Neisseriales chorismate mutase and a minibinder: problems with solutions

Target, chorismate mutase from Neisseriales: MLSNGYRKLSKILAISLLAITTNTYAAQCNTKSLDSMFNLMAQRNSLMMGVAAYKYIKKSSVYDSKQELTVLQNSLNTADTYQLNADKLMVFVQIQMDLSKQIQAQLIEHWKTLPSDAPDPAITPDISTLRAQIAAIDNKLYEQIATNVGNLKQCSKDTTLRQYTKAMQGIKGIPTDPDYNLVVIAALKNISK
Binder, starting design: MTEEELRKELEKIEEKIAEKAKNDEEFRKVFEKYKKEFEKAKSVDEKAKVLAFLEALKDFVDQ

Here is the predicted structure of the unmutated complex.
């Protein structure tokens, strides 16, 4: 009788092979950590409506060189605190300030063209309150960048760009040019290098 | 920075990307777009802003 001995050997061999098939330790992109960071950027960009309203009412330029210098100086201190590459962080901060100015310019141009959409001076937030809120977001954002240094390396360009673009949806005045979005993402990912 | 200094920085960026850009058409297309914007910008401040874009793209190509 040749029947049953070979079946037991087959079961043992099948069990032995199962332990080899896991590849679960491929480097993983954590999109929840990306989204945490991009939600802070979205909050920052949403505050640009109030900043734009202030500048529209005051008839001020979107340029504010003293405020921009303050932001750059704070980012240098933050780079030192979190041991981030200061040159790469400063490039990102300059691009984020350009993004802020593009949002503001778009909104101001819209209100000049359609004054019925213009902000009500009676409910426009005070600029010092807005700048304090922006500074608080920036502190959290730079902490999140530092926390995400490894994750920024692991996440592909396409995944990072997709999550950024998703987080920015619905922000009035936000640039929609995918090449511009690539520049923002490139500057951010370069901090991880 | 003067316009001449900005152009020297652009030349340095172009030197660093020359070999890497040969094999990345997507990067080359986006880089050339912003290089054209650099050339079209009429103020030193606007050229400096576009140069930051080109700097970010320079460091990114190595993926």
């Amino acid at each position: 009788m040749l029947s049953n001995g070979y079946r037991k050997l087959s079961k043992i061999l099948a069990i032995s092979l199962l332990a080899i098939t896991t590849n679960t330790y491929a480097a993983q992109c954590n999109t929840k950590s990306l989204d945490s960071m991009f939600n802070l950027m979205a909050q920052r960009n949403s505050l640009m409506m109030g900043v734009a309203a202030y500048k529209y009412i005051k008839k001020s330029s979107v340029y504010d060189s003293k405020q921009e210098l303050t932001v750059l100086q704070n980012s240098l201190n933050t780079a030192d605190t979190y041991q981030l590459n200061a040159d790469k962080l400063m490039v990102f901060v300059q691009i984020q300030m350009d993004l802020s100015k593009q949002i503001q310019a778009q909104l101001i141009e819209h209100w000049k063209t359609l004054p019925s959409d213009a902000p009500d001076p009676a409910i426009t937030p005070d600029i010092s309150t807005l700048r304090a809120q922006i500074a608080a977001i920036d502190n959290k954002l730079y902490e999140q960048i530092a926390t995400n240094v490894g994750n920024l390396k692991q996440c592909s360009k396409d995944t990072t760009l997709r999550q950024y673009t998703k987080a920015m949806q619905g922000i009035k005045g936000i640039p929609t040019d995918p090449d511009y979005n690539l520049v923002v993402i490139a500057a951010l990912k370069n901090i991880s290098k | 920075m003067t316009e001449e200094e900005l152009r020297k920085e652009l030349e340095k960026i172009e030197e660093k990307i020359a070999e890497k850009a040969k094999n990345d058409e997507e990067f080359r297309k986006v880089f050339e777009k912003y290089k054209k914007e650099f050339e079209k910008a009429k103020s030193v401040d606007e050229k400096a802003k576009v140069l930051a874009f080109l700097e970010a793209l320079k460091d990114f190509v190595d993926q």

Every structure here is a computer model, and every verdict of better or worse is a computed prediction, not a measured affinity.

1. Problem: The starting design is the first running best. On binder helix 3, A56 packs against target A187, and its backbone hydrogen-bonds to target N190. If the A56->T variant were made, would it lose grip on the target?
Solution: Yes, its predicted grip loosens greatly, and the running best stays. The model settles on no reliable placement, so no new contacts can be read. Threonine is bulkier than alanine and adds a hydroxyl; either may suit this spot poorly.

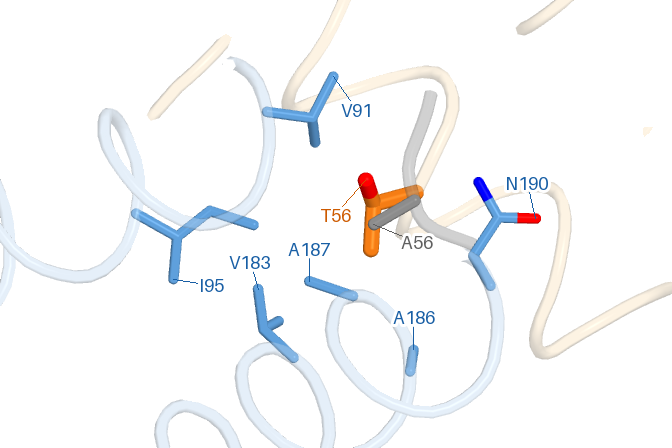
Close-up of A56->T, with the old side chain gray, the new one orange and target residues, including A187 and N190, blue. Each close-up shows one of several predicted models, with close polar atoms joined by dashes; the discussion ignores those that don't recur across predictions.

2. Problem: E55, also on helix 3, only grazes target V91. Can the E55->N variant out-bind the running best?
Solution: No, it is predicted to fall short, and the starting design stays. N55 makes only a glancing contact with target N190. The replacement removes a negative charge, but contacts this slight do not explain the result.

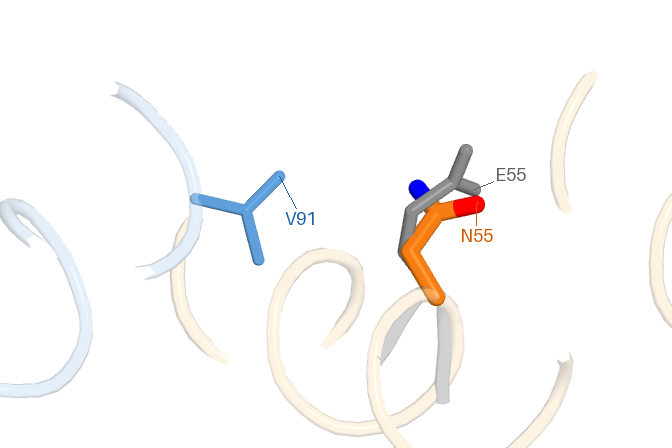
Close-up of E55->N, with target V91 drawn.

3. Problem: A56 returns, with its packing on target A187 and its backbone hydrogen bond to target N190. How does A56->W alter the way the binder recognises the target?
Solution: Predicted recognition worsens greatly, and the replacement is dropped. Again the model offers no dependable pose. Tryptophan is far larger than alanine, so crowding is a plausible cause.

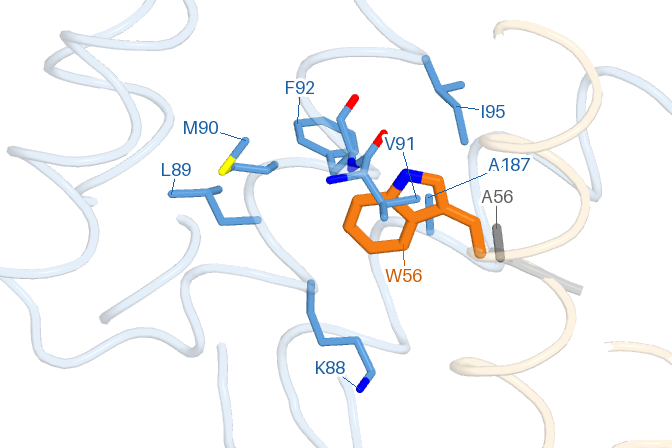
Close-up of A56->W, the variant laid onto the earlier design's pose, with target V91, I95 and A187 among the residues drawn.

4. Problem: On binder helix 2, E26 forms a salt bridge with target K157. If the E26->M variant were made, would it lose grip on the target?
Solution: Yes, by a wide margin in the prediction, so E26 stays. No trustworthy pose emerges from which to read M26's contacts. Methionine has no charge to pair with K157, which probably contributes.

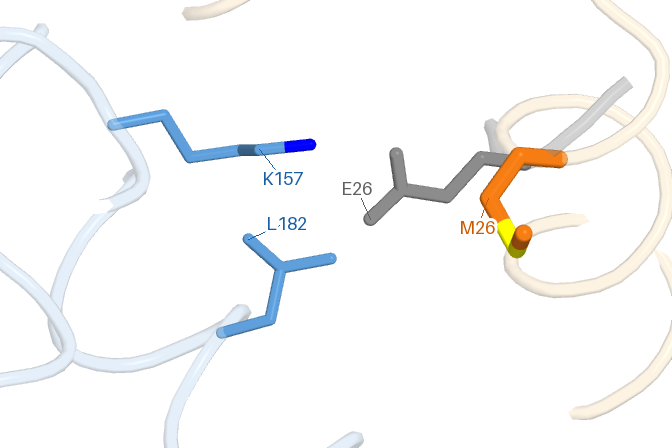
Close-up of E26->M, the variant laid onto the earlier design's pose, with target K157 and L182 drawn.

5. Problem: K29, on helix 2, has no steady contact with the target. Can the K29->R variant out-bind the running best?
Solution: Yes, it is predicted to, and it becomes the new running best. R29 forms a salt bridge with target D179, while binder E46 gains a hydrogen bond to target Y63. Lysine and arginine are both positive, so charge alone is not the difference; arginine's larger charged group may engage the aspartate more readily.

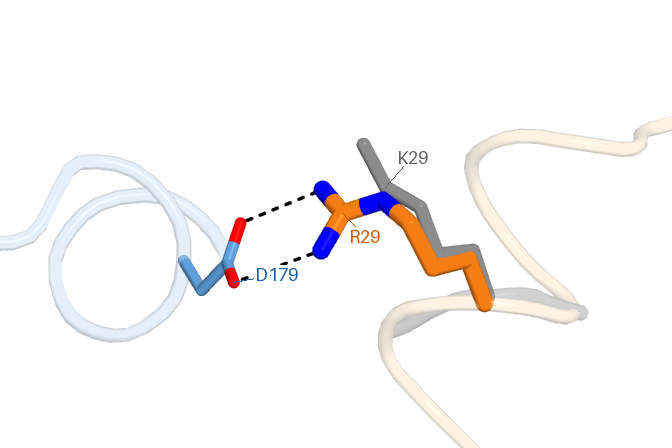
Close-up of K29->R, with target D179 drawn.

6. Problem: With R29 now in place, V30 on helix 2 packs against target D179 and L182. How does V30->Y alter the way the binder recognises the target?
Solution: Predicted recognition worsens, and V30 is kept. Y30 still packs on both residues, but binder D59 no longer packs on target K88. Tyrosine's extra bulk may disturb the fit, though the contacts at position 30 do not show it.

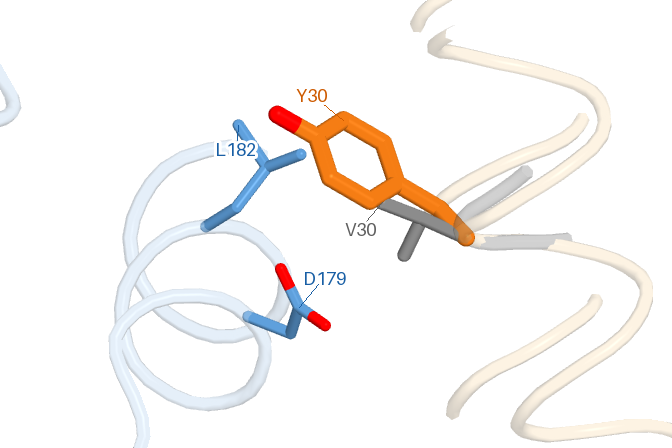
Close-up of V30->Y, with target D179 and L182 drawn.

7. Problem: A56 still sits against target A187 on helix 3, with its backbone bonded to N190. If the A56->M variant were made, would it lose grip on the target?
Solution: Yes, the predicted loss is large, and alanine remains. The pose is too uncertain to give M56 any contacts. Methionine is nonpolar like alanine but much longer, so size is the likelier difficulty.

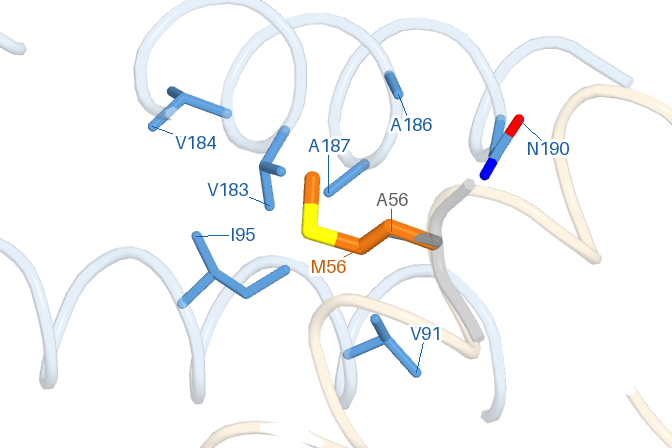
Close-up of A56->M, the variant laid onto the earlier design's pose, with target I95, A187 and N190 among the residues drawn.

8. Problem: K33, on helix 2, makes salt bridges with target D177 and D179 and packs on D179. Can the K33->H variant out-bind the running best?
Solution: No, it is predicted to fall far short, and K33 stays. H33 has no steady contact with the target. Histidine is shorter than lysine and usually uncharged near neutral pH, so it is a weak substitute opposite two aspartates.

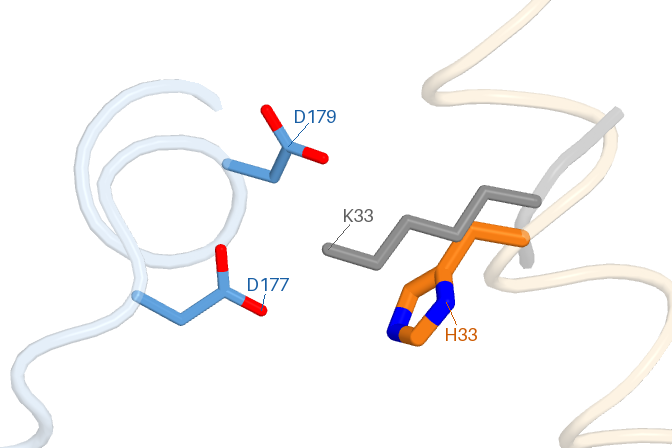
Close-up of K33->H, with target D177 and D179 drawn.

9. Problem: Y34, on helix 2, packs against target D179 and V183, and its side chain hydrogen-bonds to the backbone of target Y180. How does Y34->M alter the way the binder recognises the target?
Solution: Predicted recognition worsens severely, and the running best is unchanged. The model finds no convincing pose for M34. Methionine can pack, but it lacks the hydroxyl that tyrosine offers for hydrogen bonding.

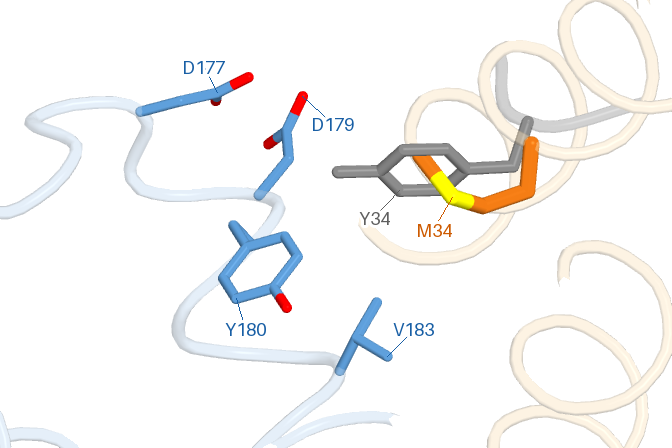
Close-up of Y34->M, with target D177, D179, Y180 and V183 drawn.

10. Problem: The same Y34, with the same packing and hydrogen bond, is now cut back to a small residue. If the Y34->A variant were made, would it lose grip on the target?
Solution: Yes, its predicted grip loosens greatly, and tyrosine stays. Once more there is no reliable pose to read. Alanine removes both the aromatic ring and the hydroxyl, so neither packing nor hydrogen bonding can be replaced.

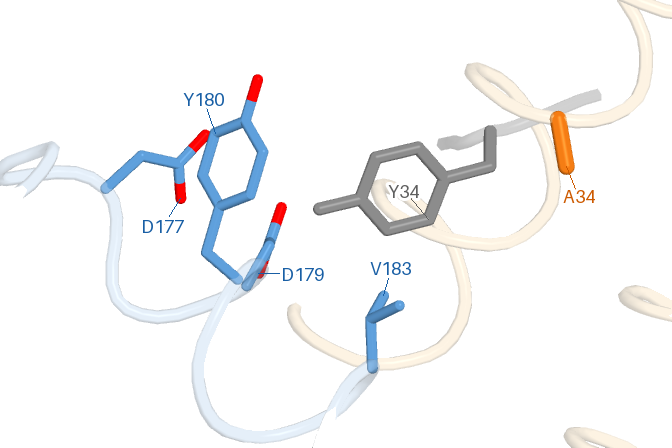
Close-up of Y34->A, with target D177, D179, Y180 and V183 drawn.

11. Problem: F53, on helix 3, packs against target I95, D98, Y180 and V183. Can the F53->Y variant out-bind the running best?
Solution: Yes, by prediction, and Y53 joins R29 in the new running best. Y53 hydrogen-bonds to target D98 and Q102 and keeps its packing on D98, Y180 and V183. Elsewhere, F60 reaches I185 and D62 hydrogen-bonds to the backbone of K157, while E46 loses Y63 and K49 loses its salt bridge with D98. The likely benefit is a hydroxyl facing polar neighbours on a ring that still packs.

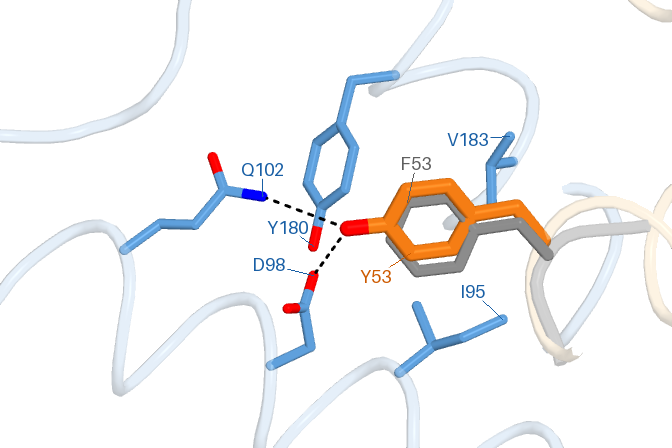
Close-up of F53->Y, with target I95, D98, Q102, Y180 and V183 drawn.

12. Problem: K33 still holds target D177 and D179 through salt bridges and packs on D179. How does K33->Y alter the way the binder recognises the target?
Solution: Predicted recognition worsens greatly, and lysine is retained. No dependable pose shows where Y33 goes. Tyrosine brings an aromatic ring but no positive charge for the two aspartates.

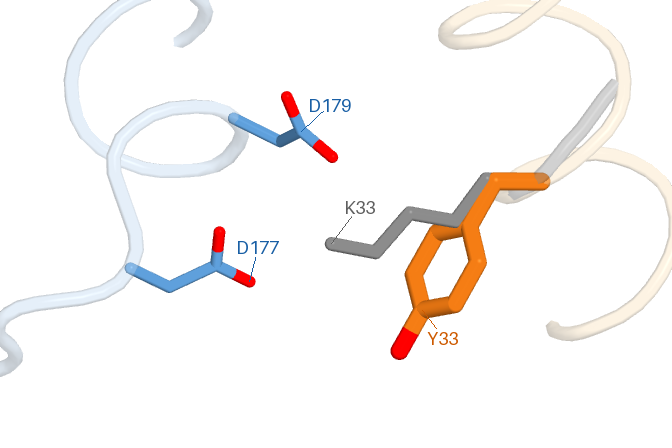
Close-up of K33->Y, the variant laid onto the earlier design's pose, with target D177 and D179 drawn.

13. Problem: A56 packs on target A187 and bonds to N190 through its backbone. If the A56->Y variant were made, would it lose grip on the target?
Solution: Yes, the prediction is much weaker, and A56 stays. The whole pose shifts: Y56 packs on I95, E26 gains L182 and F60 gains A187, but V30 loses L182 and Y34 loses D179 and V183. The large ring probably cannot fit where alanine sat.

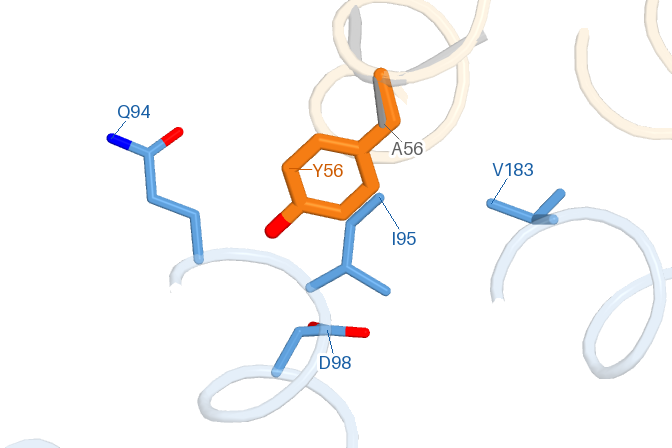
Close-up of A56->Y, the old binder laid onto the new pose, with target Q94, I95, D98 and V183 drawn.

14. Problem: F60, near the end of helix 3, packs on target K157, L182, I185, A186 and K189, with a backbone hydrogen bond to N190. Can the F60->H variant out-bind the running best?
Solution: No, it is predicted to fall short, and F60 stays. H60 keeps only a backbone hydrogen bond, now to K193. D24 gains a salt bridge with K157 and E26 packs on L182, but E26 also nears the like-charged D158, and D59 stops packing on K88. Histidine's more polar ring probably suits this largely nonpolar contact less well.

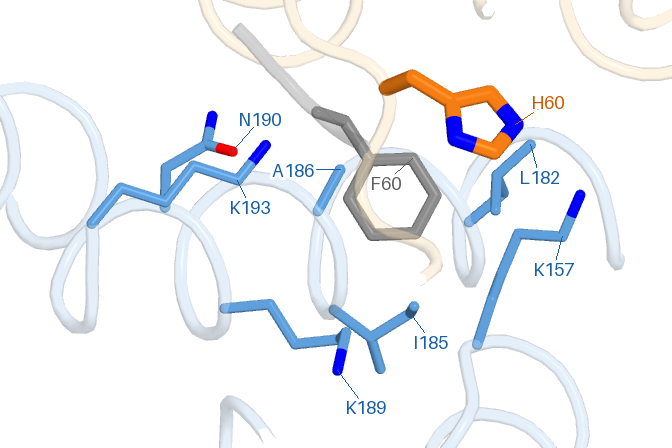
Close-up of F60->H, with target K157, L182, A186 and K189 among the residues drawn.

15. Problem: F60 has the same broad packing and backbone bond as before. How does F60->L alter the way the binder recognises the target?
Solution: Predicted recognition is about unchanged; the variant ties, so the running best keeps F60. L60 still packs on K157, L182 and A186, but contacts with I185, K189 and N190 disappear, as does D59's packing on K88. Leucine is also nonpolar, which may be enough here.

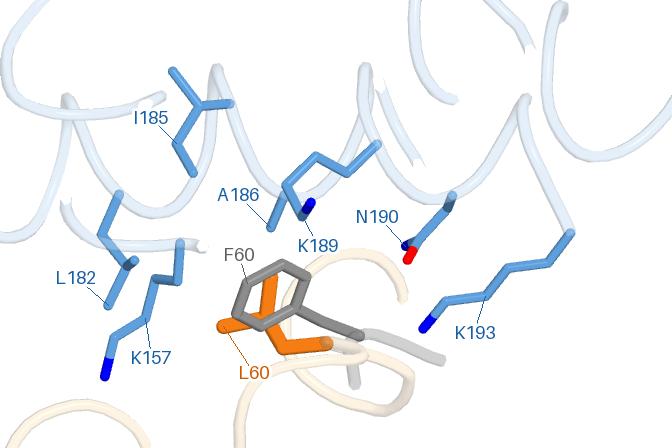
Close-up of F60->L, with target K157, L182, I185 and A186 among the residues drawn.

16. Problem: F60 again starts from packing on K157, L182, I185, A186 and K189 of the target. If the F60->Y variant were made, would it lose grip on the target?
Solution: Yes, its predicted grip loosens, and phenylalanine stays. Y60 retains K157, A186, K189 and the backbone bond to N190, but no longer packs on L182 or I185. The added hydroxyl may be unwelcome beside those nonpolar residues.

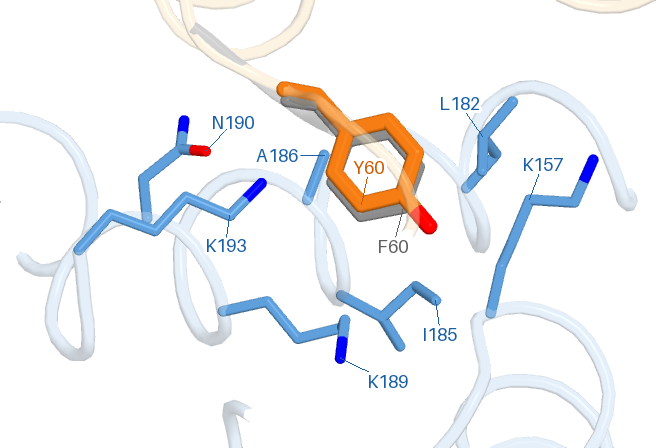
Close-up of F60->Y, with target L182, I185, A186 and K189 among the residues drawn.

17. Problem: D59, on helix 3, packs on and forms a salt bridge with target K88, while its backbone hydrogen-bonds to K193. Can the D59->L variant out-bind the running best?
Solution: No, it is predicted to fall far short, and D59 stays. L59 packs on N190 instead. F60 gains a backbone bond to K193 but loses I185, and D62 loses its bond to the K157 backbone. Leucine can neither pair with K88 nor hydrogen-bond through its side chain.

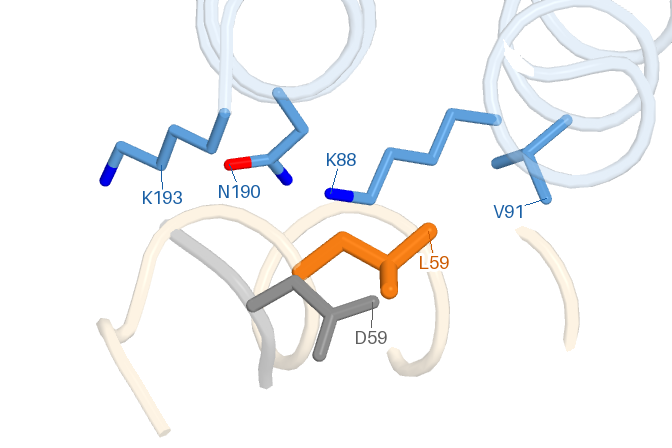
Close-up of D59->L, with target K88, V91, N190 and K193 drawn.

18. Problem: D59 still has its salt bridge to and packing on target K88, and its backbone bond to K193. How does D59->N alter the way the binder recognises the target?
Solution: Predicted recognition improves, and N59 is carried forward with R29 and Y53. The side chain of N59 hydrogen-bonds to the backbone of A186, A187 and K189, its backbone bonds to N190, and it packs on K88 and K189. D62 takes up a salt bridge with K88, E55 packs on V91 and A56 on A186; A56 and F60 lose their backbone bonds to N190, and F60 loses I185. Asparagine gives up the charge but stays polar, which seems to suit this backbone-rich spot.

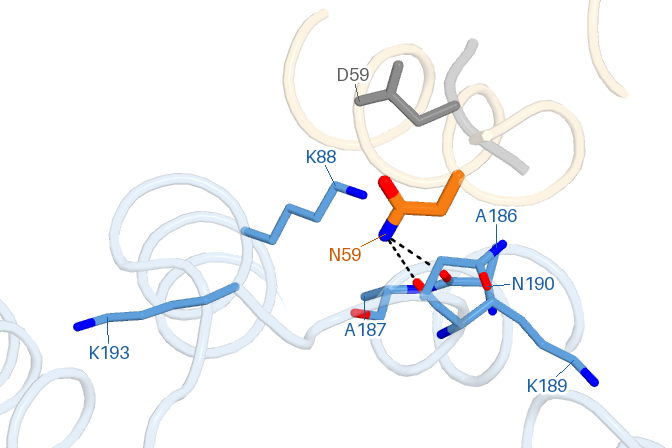
Close-up of D59->N, with target K88, A186, A187, K189, N190 and K193 drawn.

The overall best is the K29->R/F53->Y/D59->N variant, predicted to be far better than the starting design.
Final design: MTEEELRKELEKIEEKIAEKAKNDEEFRRVFEKYKKEFEKAKSVDEKAKVLAYLEALKNFVDQ

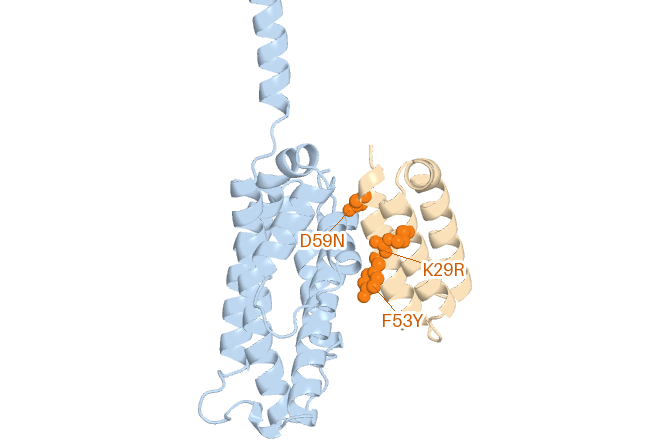
The whole final complex, target pale blue and binder pale orange, with the side chains that differ from the start as orange spheres.

What does this target want from a binder? On helix 2, the predictions favor positive charge facing D177 and D179: arginine at 29 and lysine at 33, where histidine and tyrosine both do much worse. Position 34 favors tyrosine, which packs and hydrogen-bonds; methionine and alanine both fail badly in the models. Valine is preferred to tyrosine at 30. Glutamate beats methionine at 26, though its salt bridge with K157 is not among the final design's contacts, so the reason remains open.

On helix 3, position 53 favors tyrosine over phenylalanine, combining packing with a hydrogen bond to D98. Position 56 favors small alanine: threonine, methionine, tyrosine and tryptophan are all predicted to be much worse. Position 59 wants a polar side chain, with asparagine ahead of aspartate and leucine far behind. Position 60 wants a nonpolar one: phenylalanine and leucine tie, while tyrosine and histidine trail. Glutamate is preferred to asparagine at 55, for reasons the contacts leave unclear.

The predictions therefore advise against bulk at 56, lost charge at 33, a purely nonpolar side chain at 59 and added polarity at 60. Whether any of these designs binds in reality is still unknown.